The surface that the binder covers on peptidase M23 from Corynebacterium combines short strands, a helical face of hydrophobic and basic side chains, and several proline-bearing loops. The binder is a helical miniprotein of 87 residues. All the structures and binding effects described here come from computation, and none has been measured.

Target: MITFDEAVEKVFHHRGPLAGAAETETHWLFSASRPDNSIGPTLVNRETGEIEQYDTNPKNWRPVLKQFRAQEPKQMPIPEEFYEEPEHIKAP

Starting binder: GNPPGVLSEEEVDEIVERLIRIAYRILRPDGYSEERIRRLLFRRRDYFPPPQIREIYARARYNFEKGEYDKLRNFLKSLLELVEEEQ

Structure prediction before any mutation:
Amino acid sequence: MITFDEAVEKVFHHRGPLAGAAETETHWLFSASRPDNSIGPTLVNRETGEIEQYDTNPKNWRPVLKQFRAQEPKQMPIPEEFYEEPEHIKAP
Amino acid sequence: GNPPGVLSEEEVDEIVERLIRIAYRILRPDGYSEERIRRLLFRRRDYFPPPQIREIYARARYNFEKGEYDKLRNFLKSLLELVEEEQ
């Protein structure tokens, strides 16, 4: 049972600057601002506060994100000190 | 604008459109039509939460810009198969 702000700080130390987050009843999902081909989805368990880091293999993260999605996630603003706008989202 | 890290529906749609363009360019030699790719990626917009859509696109664009086409092709095929199986 940790707060969103505490989770943001933990994930920032784990992944670096953050680009987005979504919240369900049980988890948060974070995306990093900087691409890394070796890293898959990053979740945090809201009750335990533990980071649940997946690799890039969809077989490993598909069941987890299917359940996360089924819980109707809502986007969460990233506090500005931890936020960085991804460069690769700029218009072509 | 939106709060930091929050994407509007229009921004999500624009990201998906850009992802479709990359995916078609990479997968066209494998027989994927743009219509099939578009249908799969737009089938259910809540299928991937916006942070995941953003990260998927960032990875696709990064690999496209770096010329890592084999990695990109394999990732895109896996992504499209995952979406099809979720039906």
């Amino acid at each position: 049972m940790i707060t969103f702000d505490e989770a943001v700080e933990k994930v920032f130390h784990h992944r670096g600057p953050l680009a987005g987050a979504a919240e369900t009843e049980t988890h948060w999902l974070f995306s990093a601002s900087r691409p890394d081909n070796s890293i898959g989805p990053t979740l945090v368990n809201r009750e335990t506060g533990e980071i649940e880091q997946y690799d890039t293999n969809p077989k490993n993260w598909r069941p987890v994100l299917k359940q996360f999605r089924a819980q109707e996630p809502k986007q969460m603003p990233i506090p500005e000190e931890f936020y960085e706008e991804p460069e690769h989202i700029k218009a072509p | 604008g939106n709060p930091p890290g929050v994407l509007s529906e229009e921004e999500v749609d624009e990201i998906v459109e850009r992802l479709i363009r990359i995916a078609y360019r990479i997968l066209r030699p494998d027989g994927y039509s743009e219509e099939r790719i578009r249908r799969l990626l737009f089938r259910r917009r809540d299928y991937f939460p916006p942070p995941q859509i953003r990260e998927i696109y960032a990875r696709a664009r990064y690999n496209f810009e770096k010329g890592e086409y084999d990695k990109l092709r394999n990732f895109l095929k896996s992504l499209l198969e995952l979406v099809e199986e979720e039906q």

Each mutant is built on the best design so far and compared with it. Mutations always belong to the binder, and the residues they touch belong to the target.

We begin with R59K/E86M. R59 grazes target N37, I39 and T56, while E86 forms a salt bridge with target R62. Given these mutations, the model expects essentially unaltered binding, so the start is kept. K59 hydrogen-bonds to the I39 backbone and M86 rests on R62, perhaps making up for the lost bridge.

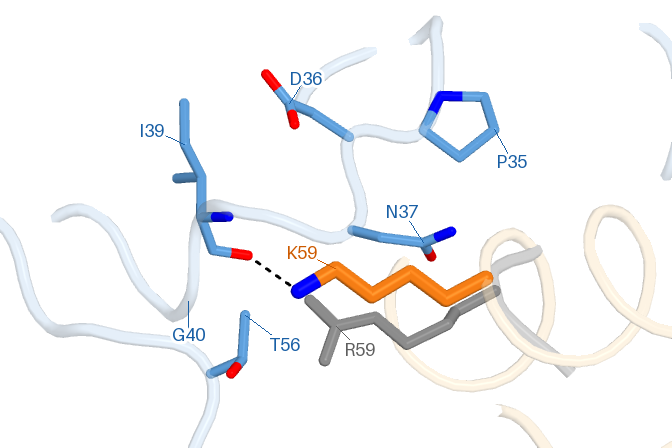
R59K near target N37, I39 and T56, with the old side chain gray, the new one orange and target residues blue. Dashes in these pictures mark polar contacts in a single prediction; only those that persist from model to model count as bonds in the text.

In Q52Y/E55D, the original Q52 lies against target L65, and E55 pairs with target R15 and touches S31. Predicted binding hardly moves. Y52 reaches target P41 and W61 as well, but the shorter D55 loses the salt bridge, so a gain and a loss may cancel.

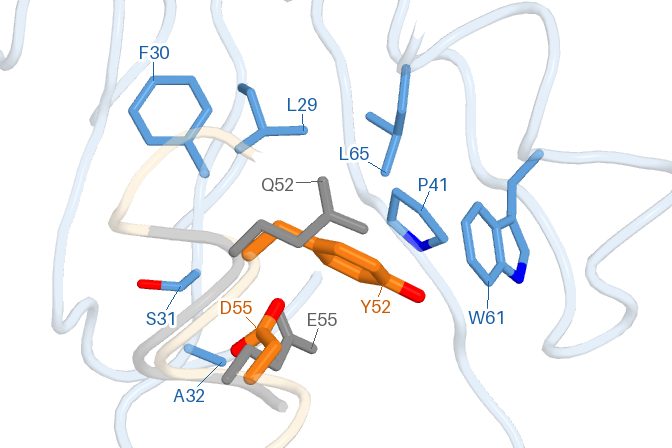
Q52Y/E55D with target S31, P41, W61 and L65.

N63E/E65Q alters N63, which hydrogen-bonds to target N37, and E65, which brushes target H88. In this model, the binder appears no better or worse at binding. E63 only grazes N37 and Q65 has no lasting partner, suggesting that neither original contact contributes much.

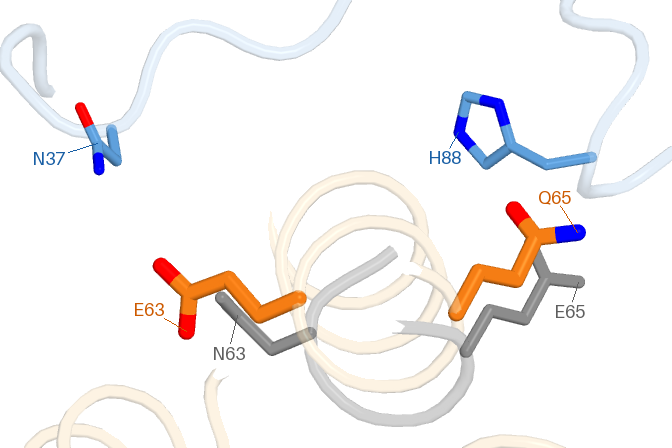
N63E/E65Q with target N37 and H88.

Consider R18M/P51Q. R18 hydrogen-bonds to the backbone of target I89 and touches A91, while P51 sits on target G20, A21 and A22. Computed binding is on par with the start. M18 keeps only the A91 contact. Q51 gives up A22 but hydrogen-bonds to the target's A21 backbone and Q75, which may compensate.

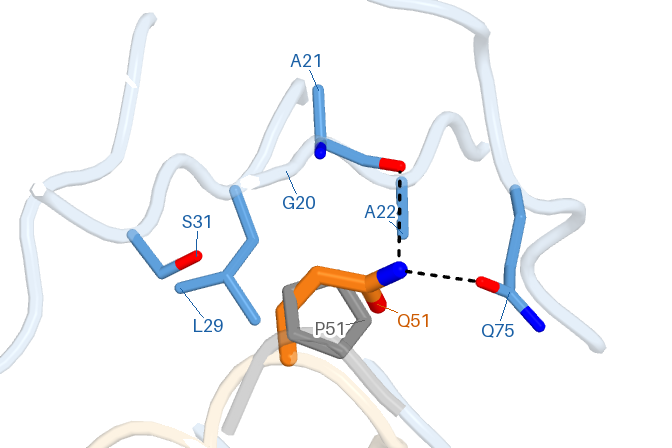
P51Q with target G20, A21, A22 and Q75.

Y62L/N63Q replaces a tyrosine resting on target P35 and the asparagine bonded to target N37. From what the model says, this likely has little effect on binding. L62 still covers P35, and Q63 touches N37 without a hydrogen bond. An aliphatic side chain seems sufficient against this proline.

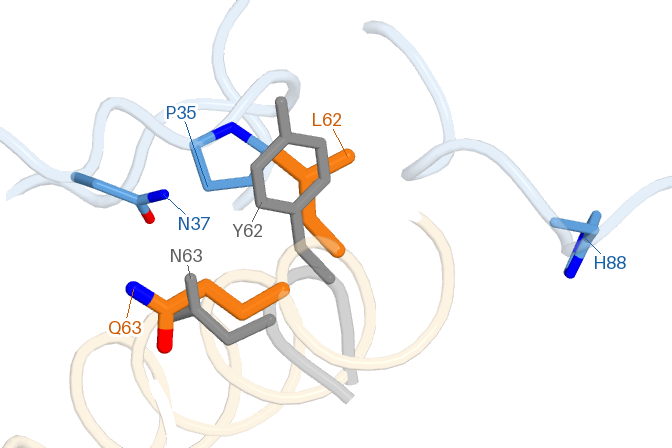
Y62L/N63Q with target P35, N37 and H88.

In G5Y/Q52L, the loop residue G5 initially skims target A19, G20, Q75 and Y83, and Q52, in helix 3, touches target L65. The takeaway is a large predicted improvement, and both mutations are carried forward.

Y5 lies against target P77, I78 and Y83, although neighboring binder residues lose their P77 contacts and a backbone hydrogen bond to I78. L52 settles on target P41 and W61, and binder I56, R59 and F75 gain contacts with target W61, T56 and P58, respectively. Burial of two hydrophobic patches probably explains the gain, but we cannot divide the credit between the mutations.

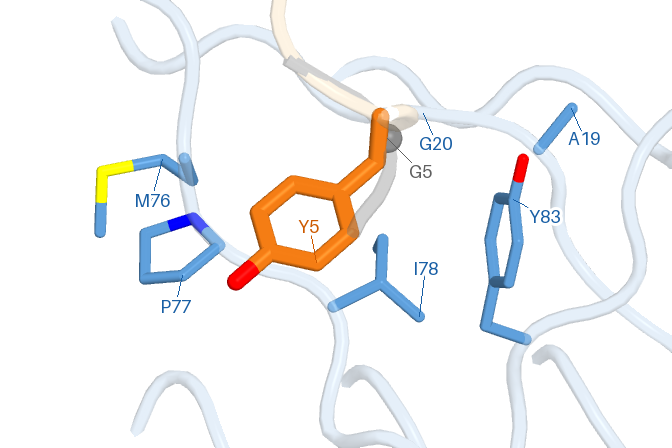
G5Y with target P77, I78 and Y83.

On this new background, Y47D/S78F changes Y47, which leans on target L65 and R69, and S78, which meets target P58 and K59. The model expects greatly diminished binding. D47 forms a salt bridge with R69 but leaves L65. F78 keeps the serine's partners, yet binder L79 loses P58 and binder E81 loses its bridge to K59. Removing one ring may cost packing, while adding the other may crowd helix 4.

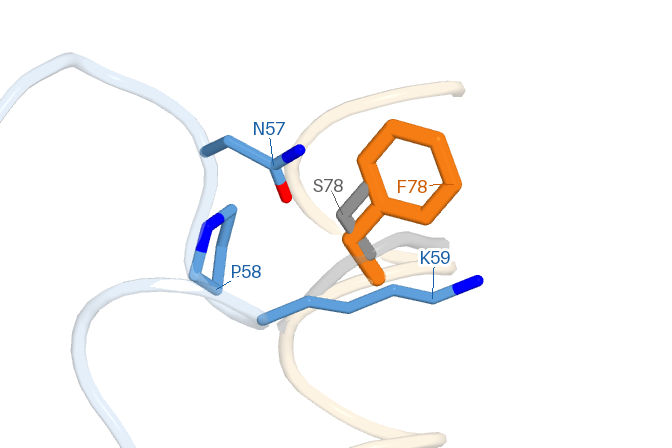
S78F with target N57, P58 and K59.

P51M/I56W replaces the proline on target G20 to A22 and the isoleucine against target W61. The pair severely impairs predicted binding. No reliable bound arrangement emerges, so contacts cannot explain the result, though the larger side chains may simply not fit.

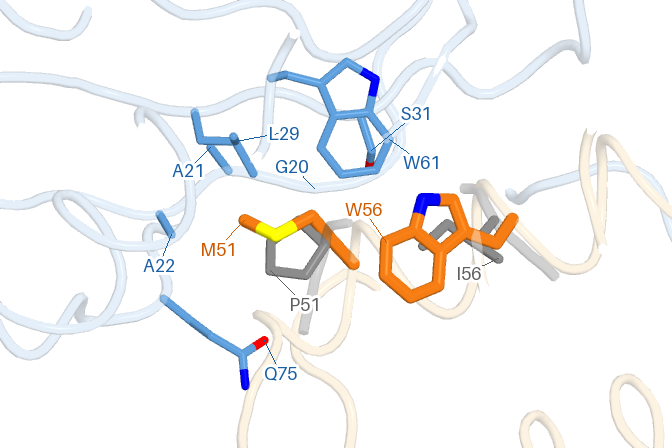
P51M/I56W with target G20, A21, A22 and W61.

Now take L52H/R59G. L52 covers target P41 and W61, and R59 hydrogen-bonds to target T56 and the N37 backbone. In this model, the mutant appears far worse at binding, and its placement on the target is uncertain. Plausibly, histidine is too polar for the patch, or glycine removes useful bonds and loosens helix 3.

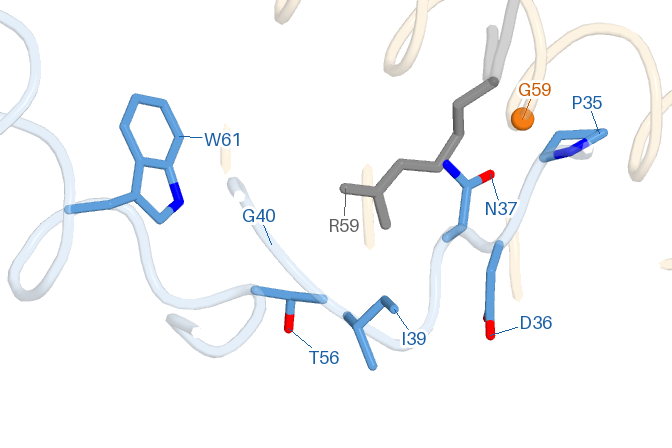
R59G with target N37, I39 and T56.

In L7S/I56Q, L7 starts with a backbone hydrogen bond to target Q75, and I56 rests on target W61. Computed binding falls far below that of the best design so far. S7 preserves the backbone bond, but Q56 scarcely reaches W61, and binder L52 loses target P41. Disrupted hydrophobic packing is a likely cause, although losing the leucine at 7 could also matter.

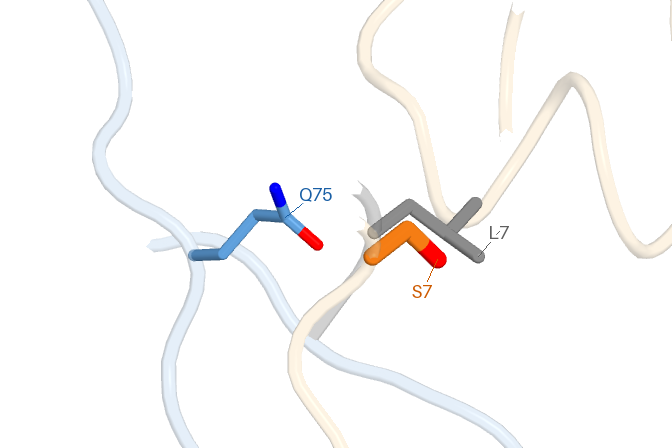
L7S with target Q75.

F48R/N63T changes F48, which contacts target L65, and N63, the partner of target N37. The model indicates that binding likely drops a long way. T63 retains the hydrogen bond, whereas R48 finds no stable contact, which points to the missing phenylalanine as the probable cause.

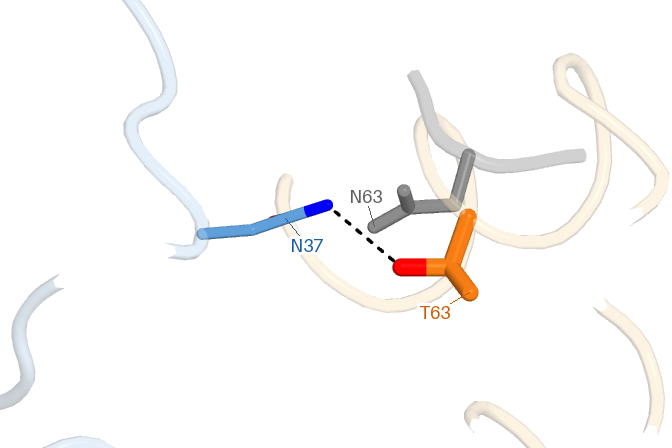
N63T with target N37.

P51Y/L82Y puts tyrosines in place of the proline on target G20 to A22 and the leucine against target P58, R62 and L65. The prediction here is that binding deteriorates sharply. Y51 adds hydrogen bonds to target S31 and Q75, but Y82 loses L65, and binder Y5, E55 and R59 each lose a contact. The bulky rings may gain local interactions at the expense of the overall fit.

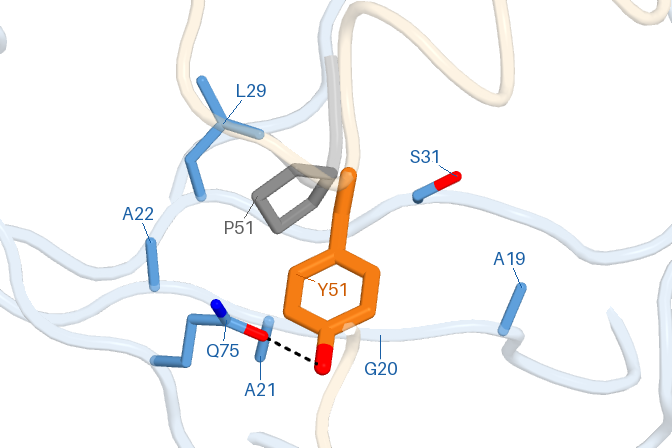
P51Y with target G20, A21, S31 and Q75.

L52K/S78K introduces lysines where L52 meets target P41 and W61 and where S78 meets target P58 and K59. Given this pair, the model expects much weaker binding. There is no dependable structure to inspect, but burying a charge beside W61 and placing a positive group near K59 could both be costly.

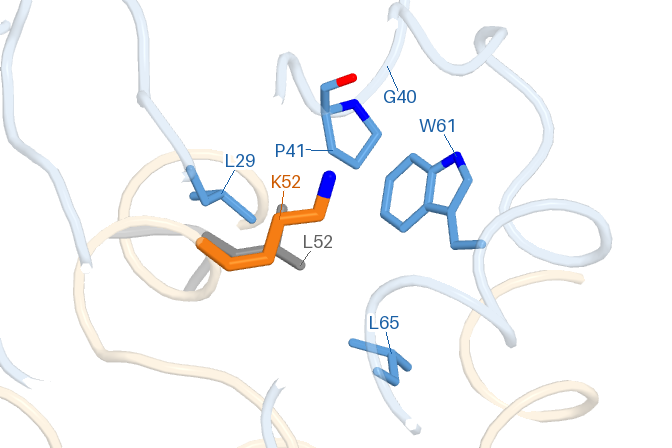
L52K, with the mutant laid onto the earlier design's pose, beside target P41, W61 and L65.

Y47E/P51N replaces the tyrosine on target L65 and R69 and the proline on target G20 to A22. These mutations impair predicted binding. E47 hardly reaches R69, while N51 hydrogen-bonds to target G20, L29 and S31. The new polar bonds apparently do not repay the lost packing.

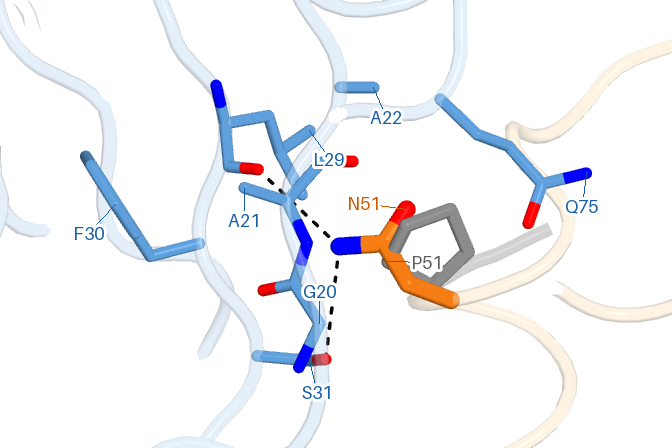
P51N with target G20, A21, L29 and S31.

Y5G/P51F removes the ring lying on target P77, I78 and Y83 and again replaces the proline on G20 to A22. In this model, the binder ends up far worse at binding. G5 makes only glancing contact, and its loop regains its earlier interactions. F51 spreads onto target L29, F30 and S31, while binder L52 loses target P41. Both an uncovered loop patch and crowding at the strands may contribute.

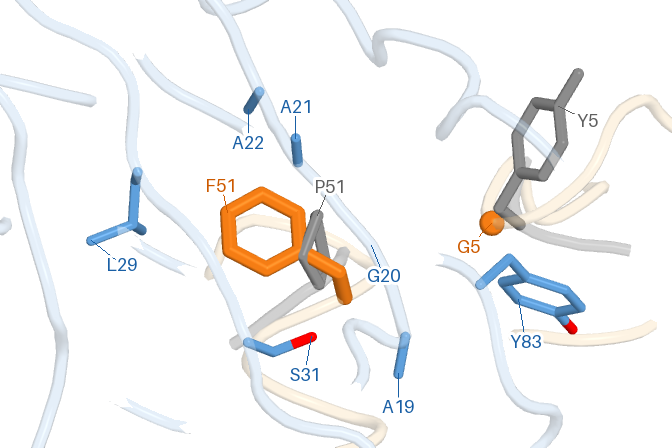
Y5G/P51F with target G20, A21, A22, L29 and Y83.

In A58F/E86M, A58 initially just brushes target P35 and H88, and E86 pairs with target R62. Computed binding is better than that of the best design so far, and both mutations are kept.

F58 lies against target P86 and I89. M86 extends along target R62, L65 and K66 and makes a backbone hydrogen bond to R69. Arginine and lysine have hydrocarbon stems, so a basic surface can accommodate methionine. E86M makes no predicted difference alongside R59K, which hints that F58 matters, but the backgrounds differ and neither mutation is tested alone.

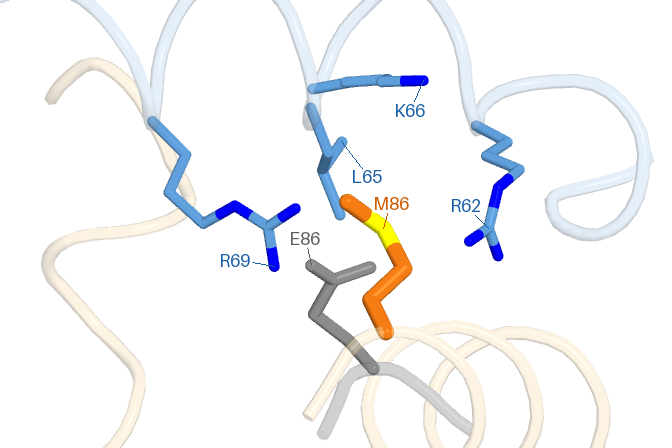
E86M with target R62, L65, K66 and R69.

Y47D/M86E replaces Y47, now resting on target R69, and the methionine running along target R62, L65 and K66. From what the model says, this likely diminishes binding. D47 forms a salt bridge with R69, and binder E85 and E86 both pair with R62. Such bridges compete with water and may be worth less than the packing they replace.

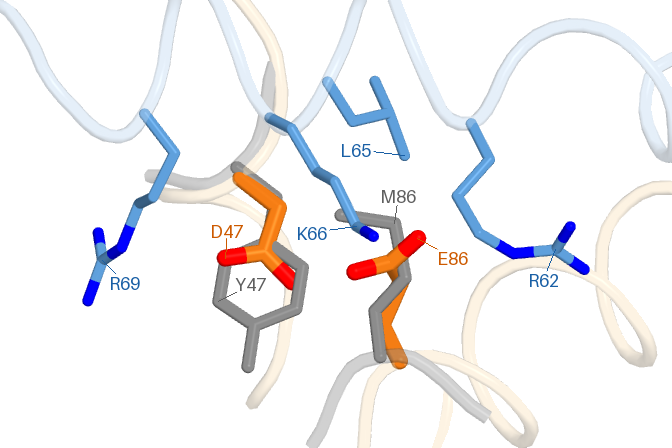
Y47D/M86E with target R62, L65, K66 and R69.

The best design overall carries G5Y/Q52L/A58F/E86M. It is predicted to bind far better than the start, and its interface is modelled with confidence.

Final binder: GNPPYVLSEEEVDEIVERLIRIAYRILRPDGYSEERIRRLLFRRRDYFPPPLIREIYFRARYNFEKGEYDKLRNFLKSLLELVEEMQ

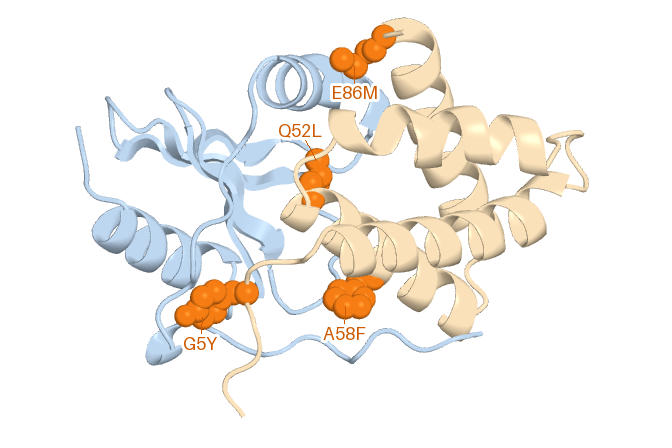
The final complex, with the target pale blue, the binder pale orange and the side chains of G5Y/Q52L/A58F/E86M as orange spheres.

What does this target want from a binder? The predictions favor well-fitted hydrophobic side chains, although paired mutations make each assignment an inference. They favor aromatic rings at binder positions 5 and 58 against the target's loops, leucine at 52 and isoleucine at 56 around target P41 and W61, and binder Y47, F48, L82 and M86 along the target's helical face. Around this packing, binder E55 and E81 pair with target R15 and K59, and binder R59 hydrogen-bonds to target N37 and T56. Positions 62, 63 and 65 appear tolerant.

The predictions also favor a small residue at 78 and proline at 51, where glutamine seems acceptable too. They argue against large hydrophobic groups at 51, extra bulk at 56, 78 or 82, polar or charged replacements at 48, 52 and 56, and trading the packing at 47 and 86 for acidic side chains merely because the target offers an arginine nearby.